The target was a Solanum protein containing an endonuclease/exonuclease/phosphatase domain. Its site was a stretch of beta strands flanked by helices and loops, and the binder was a 67-residue miniprotein.

Target sequence: MNIIIWNCRGCNGEDFRRSFRALLDWYKPLLVAFVETKMQDHQTILDDFTFNNMIQVPVNGNFGCLAALWDDSILELDEIATTRQEIHAMVKVLTTNNSWLFSCIYASTYRESHKILWDNLKTIKDNFDGSWLLVVISTKFSTLQRKKVGDPLIRIVHKSSGT

Starting binder: MIIEIFRWLPGKPNPPLHIIIELEGKKIKVRIEENGVIREYEYELDEDADEEEINLILPDIINLFLQ

Predicted complex (target, then binder):
């Protein structure tokens, strides 16, 4: 099972659309998570590509936001929690009934991301004893010379069953 | 940019897999801890590597270790 995480630094450019289409054609991922989208509504991404369901956290102020997109004929995602910087969902593979917790966390600094990480570890470990895939993304502190180009994404292969 | 990936399994206090990917300029640094064994890799991109090329390279690195 292929999962893609994308830091798009604003998901409205033609460079984003071209690059994302190439990744979809190559990896055919079942789940994609976006961070730093800078969008209120991610429906245009859903409509332009083959996914048919989403969990989203809209932009609020100048901070980036999150979206998770999937094909609901293959995966079931049940939203557990969202914040301005986090998506947490139970993923179930419909063909195998394997399930795991998926979490995506975005923060502007490494220290902030680790604070959020530790708070979530305490909460989840107290209440959940199952498979958990957690992705934490952070950027450098903002500078006057920060590049405007989106950061590259990583394809994560998560085994869904029988591993 | 720093990307961290953790995978926990039921009944384990520590993740059996922890990956840290550090993207700085044209350098990619990868640290993988799997069941207490640490592996580190460094890769430097070409001058003209674009976002598409980077996204094709990084998943292959991650796939080596997420079997």
């Amino acid at each position: 099972m292929n999962i893609i995480i994308w830091n798009c630094r604003g998901c409205n450019g033609e460079d984003f659309r071209r690059s994302f289409r190439a990744l979809l054609d190559w990896y055919k991922p079942l789940l994609v998570a976006f961070v730093e989208t800078k969008m209120q509504d991610h429906q245009t991404i859903l409509d332009d590509f083959t996914f048919n369901n989403m969990i989203q956290v809209p932009v609020n102020g100048n901070f980036g936001c999150l979206a998770a997109l999937w094909d609901d004929s293959i995966l079931e995602l049940d939203e557990i929690a969202t914040t301005r910087q986090e998506i947490h969902a139970m993923v179930k593979v419909l063909t195998t009934n394997n399930s795991w917790l998926f979490s995506c966390i975005y923060a502007s600094t490494y220290r902030e991301s680790h604070k959020i990480l530790w708070d979530n570890l305490k909460t989840i470990k107290d209440n959940f004893d199952g498979s958990w895939l957690l992705v934490v993304i952070s950027t450098k502190f903002s500078t006057l010379q920060r590049k405007k180009v989106g950061d590259p994404l990583i394809r994560i292969v998560h085994k869904s069953s029988g591993t | 940019m720093i990307i961290e990936i953790f995978r926990w399994l039921p009944g384990k206090p520590n993740p059996p897999l922890h990956i840290i990917i550090e993207l700085e300029g044209k350098k990619i640094k990868v640290r993988i801890e799997e069941n207490g064994v640490i592996r580190e890799y460094e890769y430097e991109l070409d001058e003209d590597a674009d976002e598409e090329e980077i996204n094709l390279i990084l998943p292959d690195i991650i796939n080596l270790f997420l079997q």

Every structure and outcome here was computed, and no affinity was measured.

At the start, the binder's first strand paired with the target's backbone at Trp132, Leu134, Val136 and Ser138, while its helix lay against target Trp6, Tyr27 and Pro152. A script made swaps in the binder, and each variant was compared with the best design so far, the template.

## Variant 1: I54V/L66R

When it came to I54V/L66R, predicted binding got much worse. Binder Ile54 had packed on target Pro152, a contact the shorter valine lost. Position 66 traded target Ile156 for Trp26 as the binder adopted a different pose. Giving up these hydrophobic contacts may have unseated the helix.

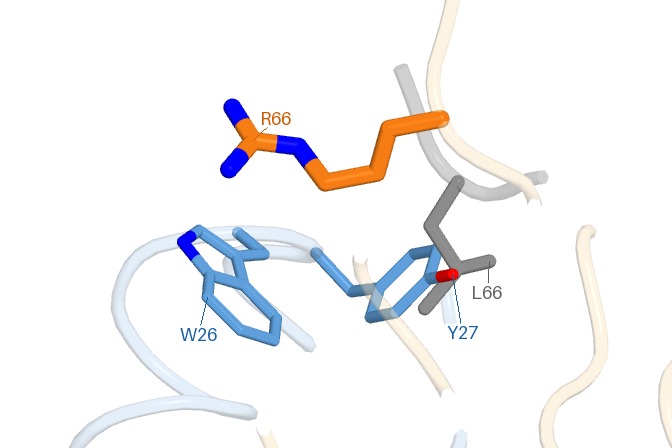
L66R near target Trp26 and Tyr27, with the old binder laid onto the new pose (old side chain gray, new orange, target residues blue). Only one of the repeated predictions is pictured each time, with dashes for its possible hydrogen bonds; only those that persist from model to model count as bonds in the text.

## Variant 2: E52D/P59N

Against the target, E52D/P59N made for a better predicted binder, which became the template. Binder Asp52 added a hydrogen bond to target Ser19. Pro59 had rested on target Tyr27 and Arg155, but in the shifted pose Asn59 packed on target Ile4 and Leu23 and hydrogen-bonded to the target's Ile5 backbone. An amide can satisfy a backbone group in a way proline's ring cannot, which may have helped.

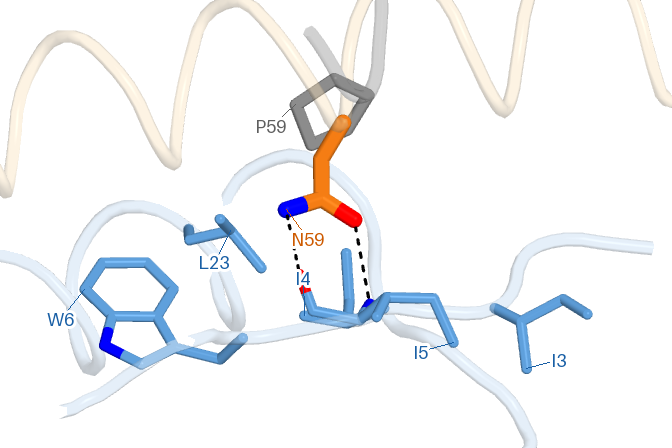
P59N beside target Ile4, Ile5 and Leu23, with the old binder laid onto the new pose.

## Variant 3: L9T/D52E

With L9T/D52E swapped in, the binder was predicted to bind much like the template, which stayed. Binder position 9 only grazed the target either way. Glu52 lost the hydrogen bond to target Ser19 and approached the like-charged Asp15 at no apparent cost, suggesting that Asn59 explained more of the previous gain.

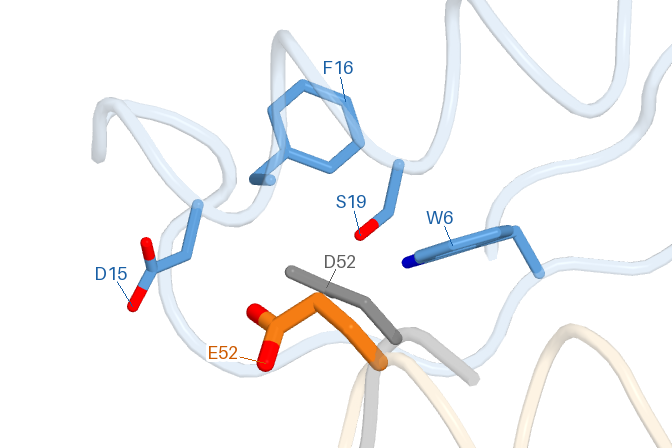
D52E near target Asp15 and Ser19.

## Variant 4: M1T/E4W/W8M/L23V

Taking on M1T/E4W/W8M/L23V brought a large predicted loss of binding, and no reliable pose emerged. Binder Glu4 had hydrogen-bonded to target Tyr110 and His114, while Trp8 had packed on target Leu121, Lys125, Trp132 and Leu134. Adding bulk at one and removing a broad ring at the other could both have hurt, though the four swaps were not separated.

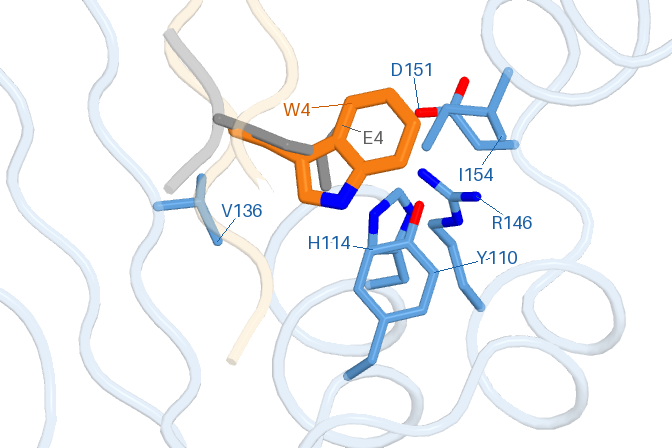
E4W laid onto the earlier pose, near target Tyr110, His114 and Val136.

## Variant 5: K12Q/N55Q/D60H/N63I

With K12Q/N55Q/D60H/N63I, predicted binding got better, and all four swaps were carried forward. Binder Gln55 kept the hydrogen bond to the target's Asn7 backbone and added packing there. His60 both hydrogen-bonded to and packed on target Tyr27, while Ile63 gave up a hydrogen bond but still rested on target Asn2 and Tyr27. Gln12 made only light contact.

The pose shifted, bringing binder Leu56 onto target Trp6 and Ser19. A snugger helix was a plausible explanation, with no single swap earning the credit.

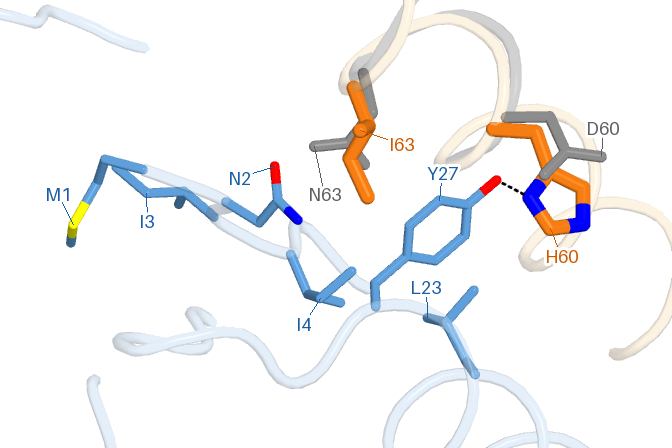
N63I and D60H near target Asn2 and Tyr27.

## Variant 6: P13R/P16S

P13R/P16S made for a better binder in the model and became the template. Direct contacts did not explain it: binder position 13 still only brushed target Lys125, and position 16 had no lasting contact. Nearby, binder Gly11 gained a backbone hydrogen bond with target Asp129, so losing a proline may have let the loop settle.

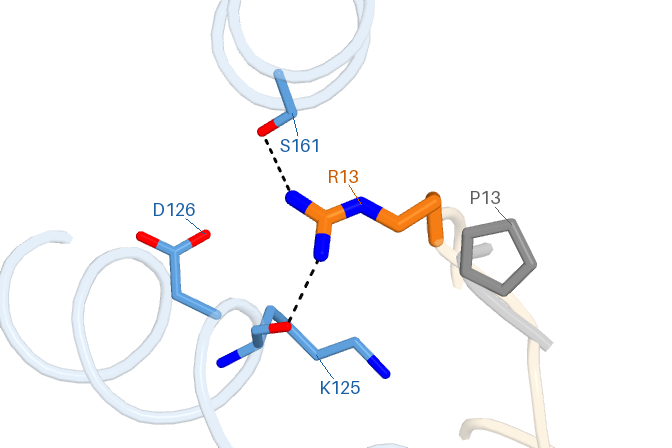
P13R near target Lys125 and Asp126.

## Variant 7: R13S/I63F

Swapping in R13S/I63F left predicted binding near the template's, so neither swap was kept. Binder Ser13 grazed target Lys125 as arginine had, and Phe63 covered the same target Asn2 and Tyr27 as isoleucine. The larger ring apparently fitted but added nothing.

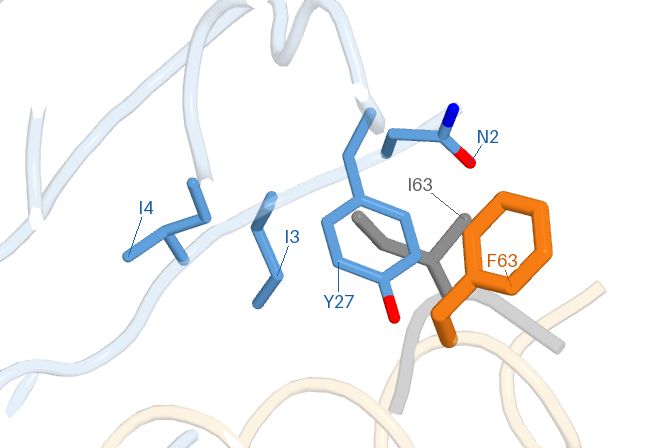
I63F beside target Asn2 and Tyr27.

## Variant 8: G11N/I20T

Adopting G11N/I20T produced no real change in predicted binding. Binder Asn11 kept the backbone pairing with target Asp129, which needs no particular side chain, though a second hydrogen bond disappeared. Binder position 20 stayed out of steady contact.

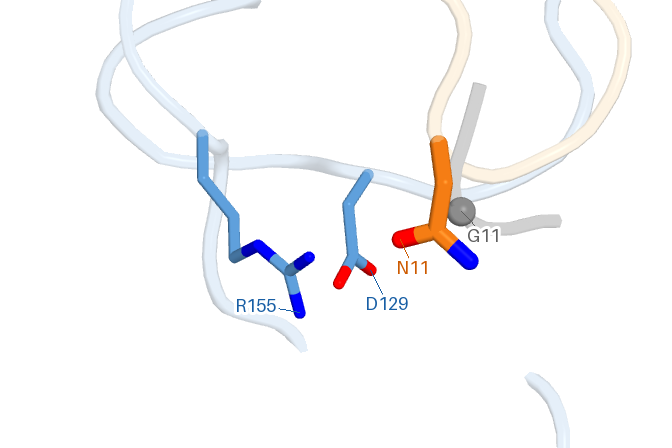
G11N near target Asp129.

## Variant 9: M1Y/L9N/Q55I/N59V

As for M1Y/L9N/Q55I/N59V, predicted binding fell sharply. Binder Tyr1 gained hydrogen bonds to target Asn7, Arg9 and Glu36, and position 9 remained peripheral. But Ile55 and Val59 could not hydrogen-bond to the target's Asn7 and Ile5 backbone as the amides had, and the helix lost packing as the pose shifted. Those losses probably outweighed the new bonds.

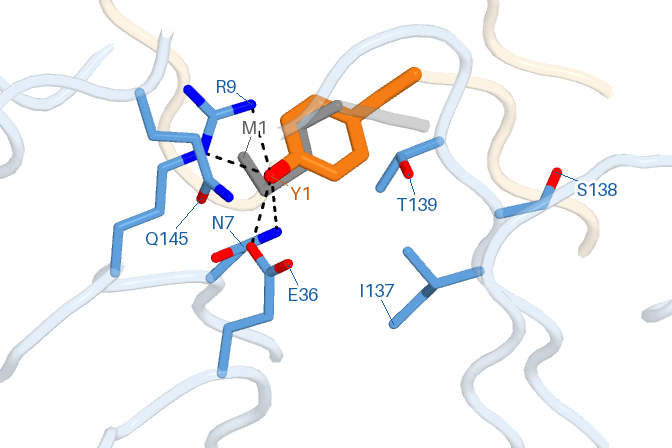
M1Y with target Asn7, Arg9 and Glu36.

## Variant 10: I3G/E4Y

I3G/E4Y made for a far worse predicted binder, with no dependable pose. Binder Ile3 had packed on target Ile137, and Glu4 had hydrogen-bonded to target His114. Glycine removes that packing and tends to destabilize strands, while tyrosine replaces an acid with a bulky ring. Either could have disrupted the pairing.

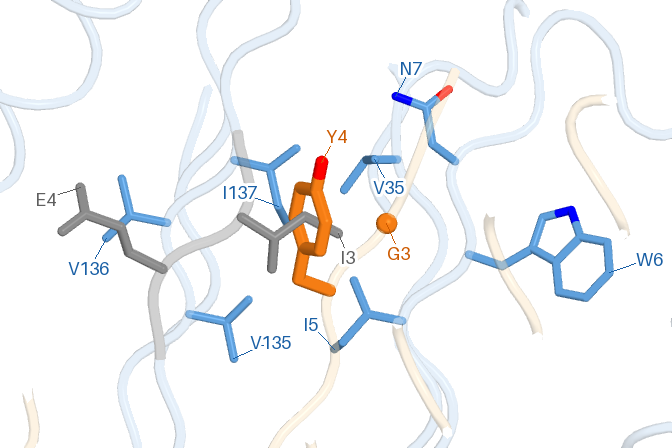
E4Y and I3G laid onto the earlier pose, near target Val135, Val136 and Ile137.

## Variant 11: E51K/D52L

With E51K/D52L in place, the binder was expected to bind about as well as the template. Binder position 51 lost only a faint touch on target Arg9. Leu52 packed on target Asp15 and Phe16 instead of Asp15 and Ser19, so an acid seemed unnecessary there.

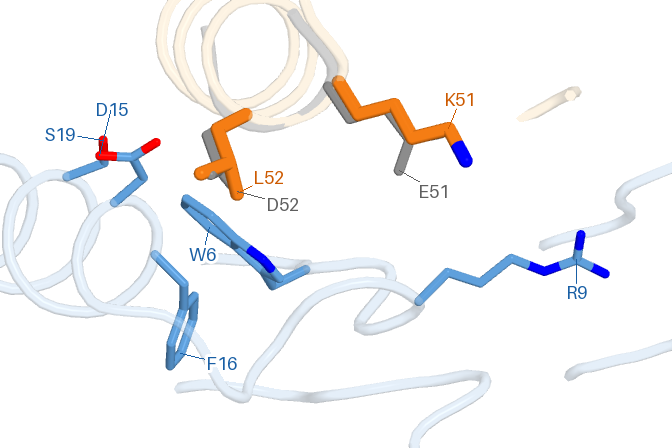
D52L and E51K near target Arg9, Asp15, Phe16 and Ser19.

## Variant 12: K29F/R31L

Taking on K29F/R31L left modelled binding where it was. Binder position 29 skimmed target Arg146 before and after, and position 31 made no steady contact. The new hydrophobic side chains apparently had little to pack against.

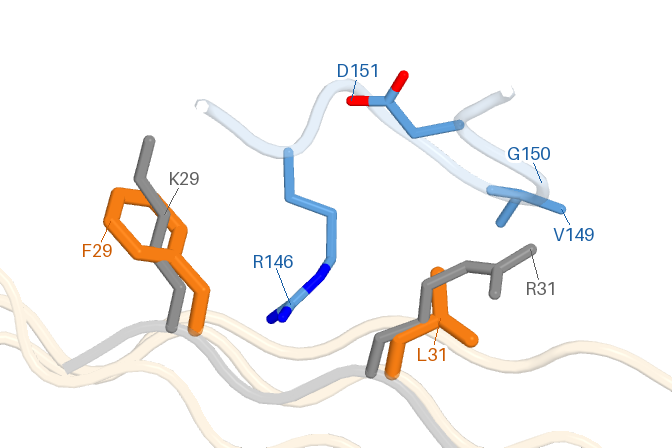
K29F and R31L near target Arg146.

## Variant 13: I2P/R13M/E24K/I62L

When it came to I2P/R13M/E24K/I62L, predicted binding got far worse, and the pose became uncertain. Binder Ile2 had packed on target Tyr110 and Phe141 and paired with the target's Ser138 backbone. Proline lacks a backbone NH and fits strands poorly, making it the likeliest cause. Binder Ile62 had also packed on target Ile5, while positions 13 and 24 had little contact to lose.

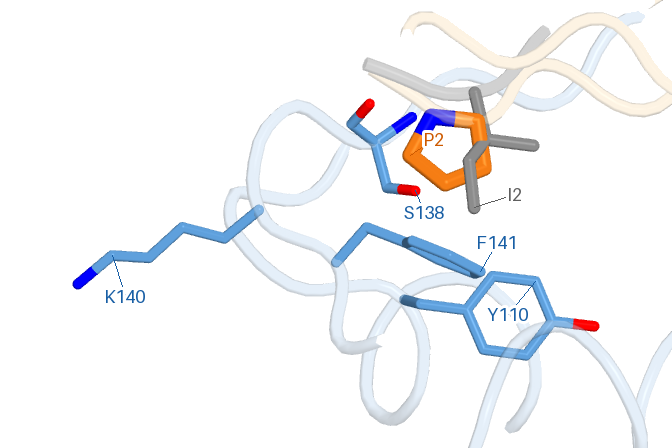
I2P laid onto the earlier pose, near target Tyr110, Ser138 and Phe141.

## Variant 14: E4N/I20R/H60Y/L66H

E4N/I20R/H60Y/L66H made for a much worse predicted binder, again without a trustworthy pose. Binder Glu4, His60 and Leu66 had contacted target His114, Tyr27 and Leu133, respectively, while Ile20 had no steady partner. Every replacement of Glu4, large or small, had now accompanied a steep drop. That hinted at a need for its charge and reach, although it was never swapped alone.

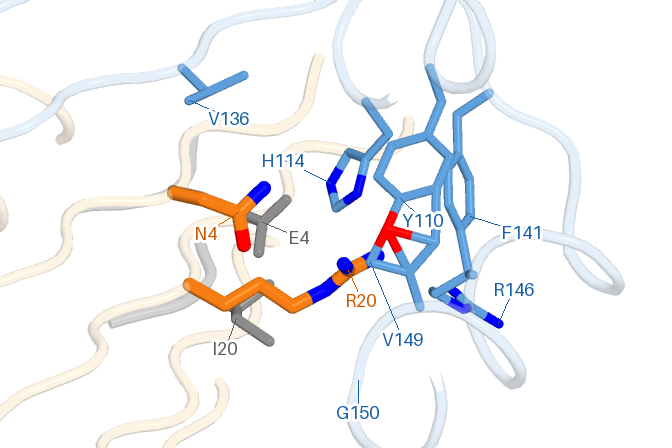
E4N and I20R laid onto the earlier pose, near target Tyr110, His114 and Phe141.

## Variant 15: R13P/N14D

Swapping in R13P/N14D gave a predicted match for the template. Binder Pro13 brushed target Lys125, and position 14 still had no steady contact. Since proline could return without evident cost, Ser16 looked the likelier source of the gain in variant 6.

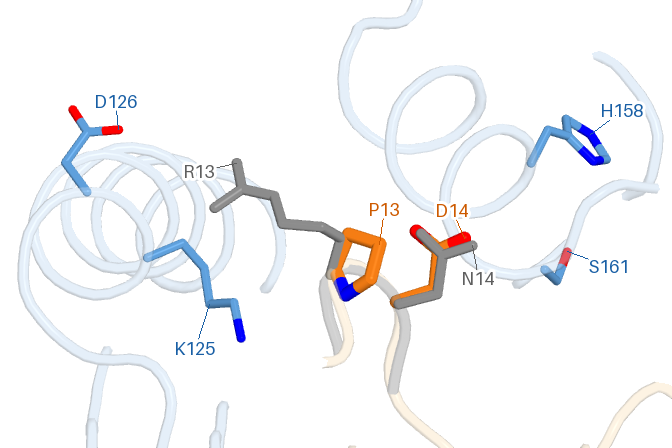
R13P and N14D near target Lys125 and Asp126.

## Variant 16: L9N/L56K

Adopting L9N/L56K brought no clear change in computed binding. Binder position 9 stayed peripheral. Leu56 had packed on target Trp6, Ser19 and Leu23, whereas Lys56 kept only Leu23, perhaps through its hydrocarbon stem. That contact patch seemed forgiving.

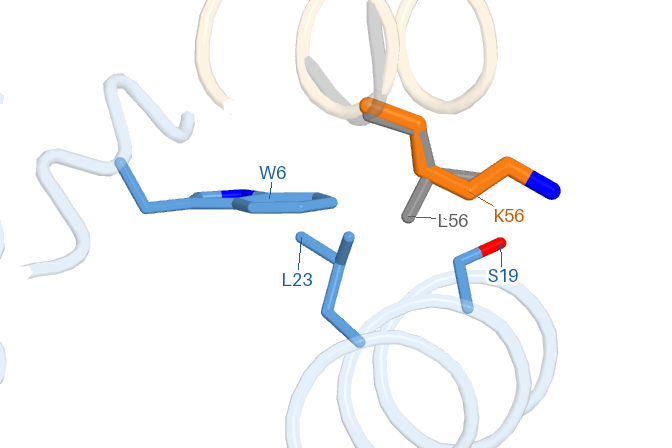
L56K near target Trp6, Ser19 and Leu23.

## Variant 17: E24D/Q55E/N59D/I62V

With E24D/Q55E/N59D/I62V, predicted binding dropped steeply. Binder Glu55 and Asp59 lost all steady contact, and Val62 left target Ile5 as the pose shifted. Asp24 only grazed the target. The two acids on the helix resemble the amides they replaced but cannot donate hydrogen bonds when charged, and are costly to bury. As in variant 9, losing the amides appeared to dislodge the helix.

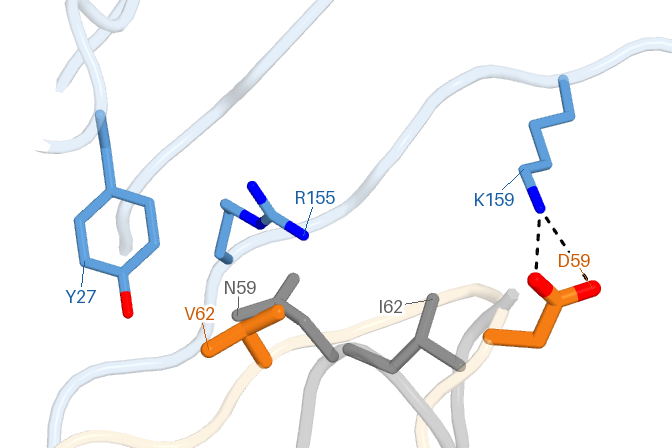
N59D and I62V near target Tyr27, Arg155 and Lys159, with the old binder laid onto the new pose.

## Variant 18: R13T/E22F

R13T/E22F made for an essentially unchanged predicted binder. Binder Thr13 remained marginal. Phe22 gave up the salt bridge to target Arg146 but kept packing on it and on target Phe141, so the ring may have offset the lost charge pair.

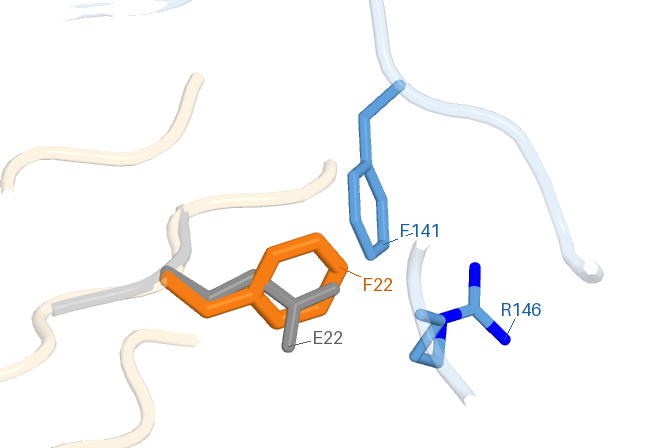
E22F beside target Phe141 and Arg146.

## What the predictions favored

The best design was variant 6, carrying K12Q/P13R/P16S/E52D/N55Q/P59N/D60H/N63I. It had a confidently modelled interface and was predicted to bind far better than the start.

Final binder: MIIEIFRWLPGQRNPSLHIIIELEGKKIKVRIEENGVIREYEYELDEDADEDEIQLILNHIIILFLQ

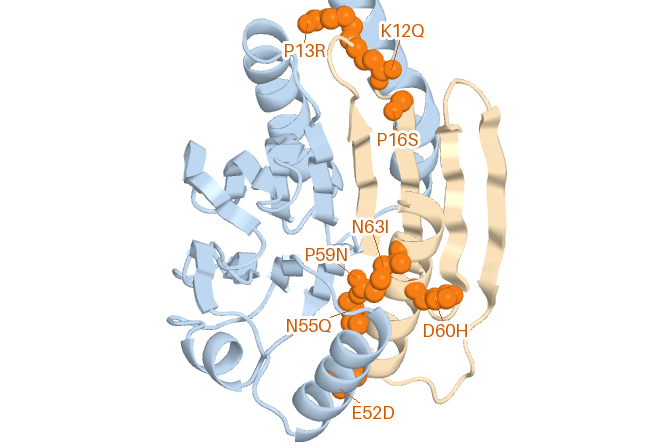
The final complex, with the target pale blue, the binder pale orange and side chains that differ from the start as orange spheres.

The predictions favored an intact first strand paired with the target's backbone from Trp132 to Ser138. Hydrophobic binder residues Ile2, Ile3, Ile5, Phe6 and Trp8 supplied its packing, and Glu4 reached target His114. Variants that put proline or glycine at the start of this strand, or replaced Glu4 or Trp8, fared badly.

On the binder's helix, they favored neutral amides, Gln55 and Asn59, hydrogen-bonding to the target's backbone at Asn7 and Ile5. Hydrophobic or acidic pairs there looked best avoided. Further along, the favored arrangement had His60 and a hydrophobic residue at 63 against target Tyr27, with Ile62 and Leu66 on target Ile5 and Leu133.

Binder positions 9, 11, 13, 22, 52 and 56 tolerated varied chemistry. Since swaps always came in groups, these preferences remain inferences, but they pointed consistently to a paired, well-packed strand and a helix with polar side chains that reach the target's backbone.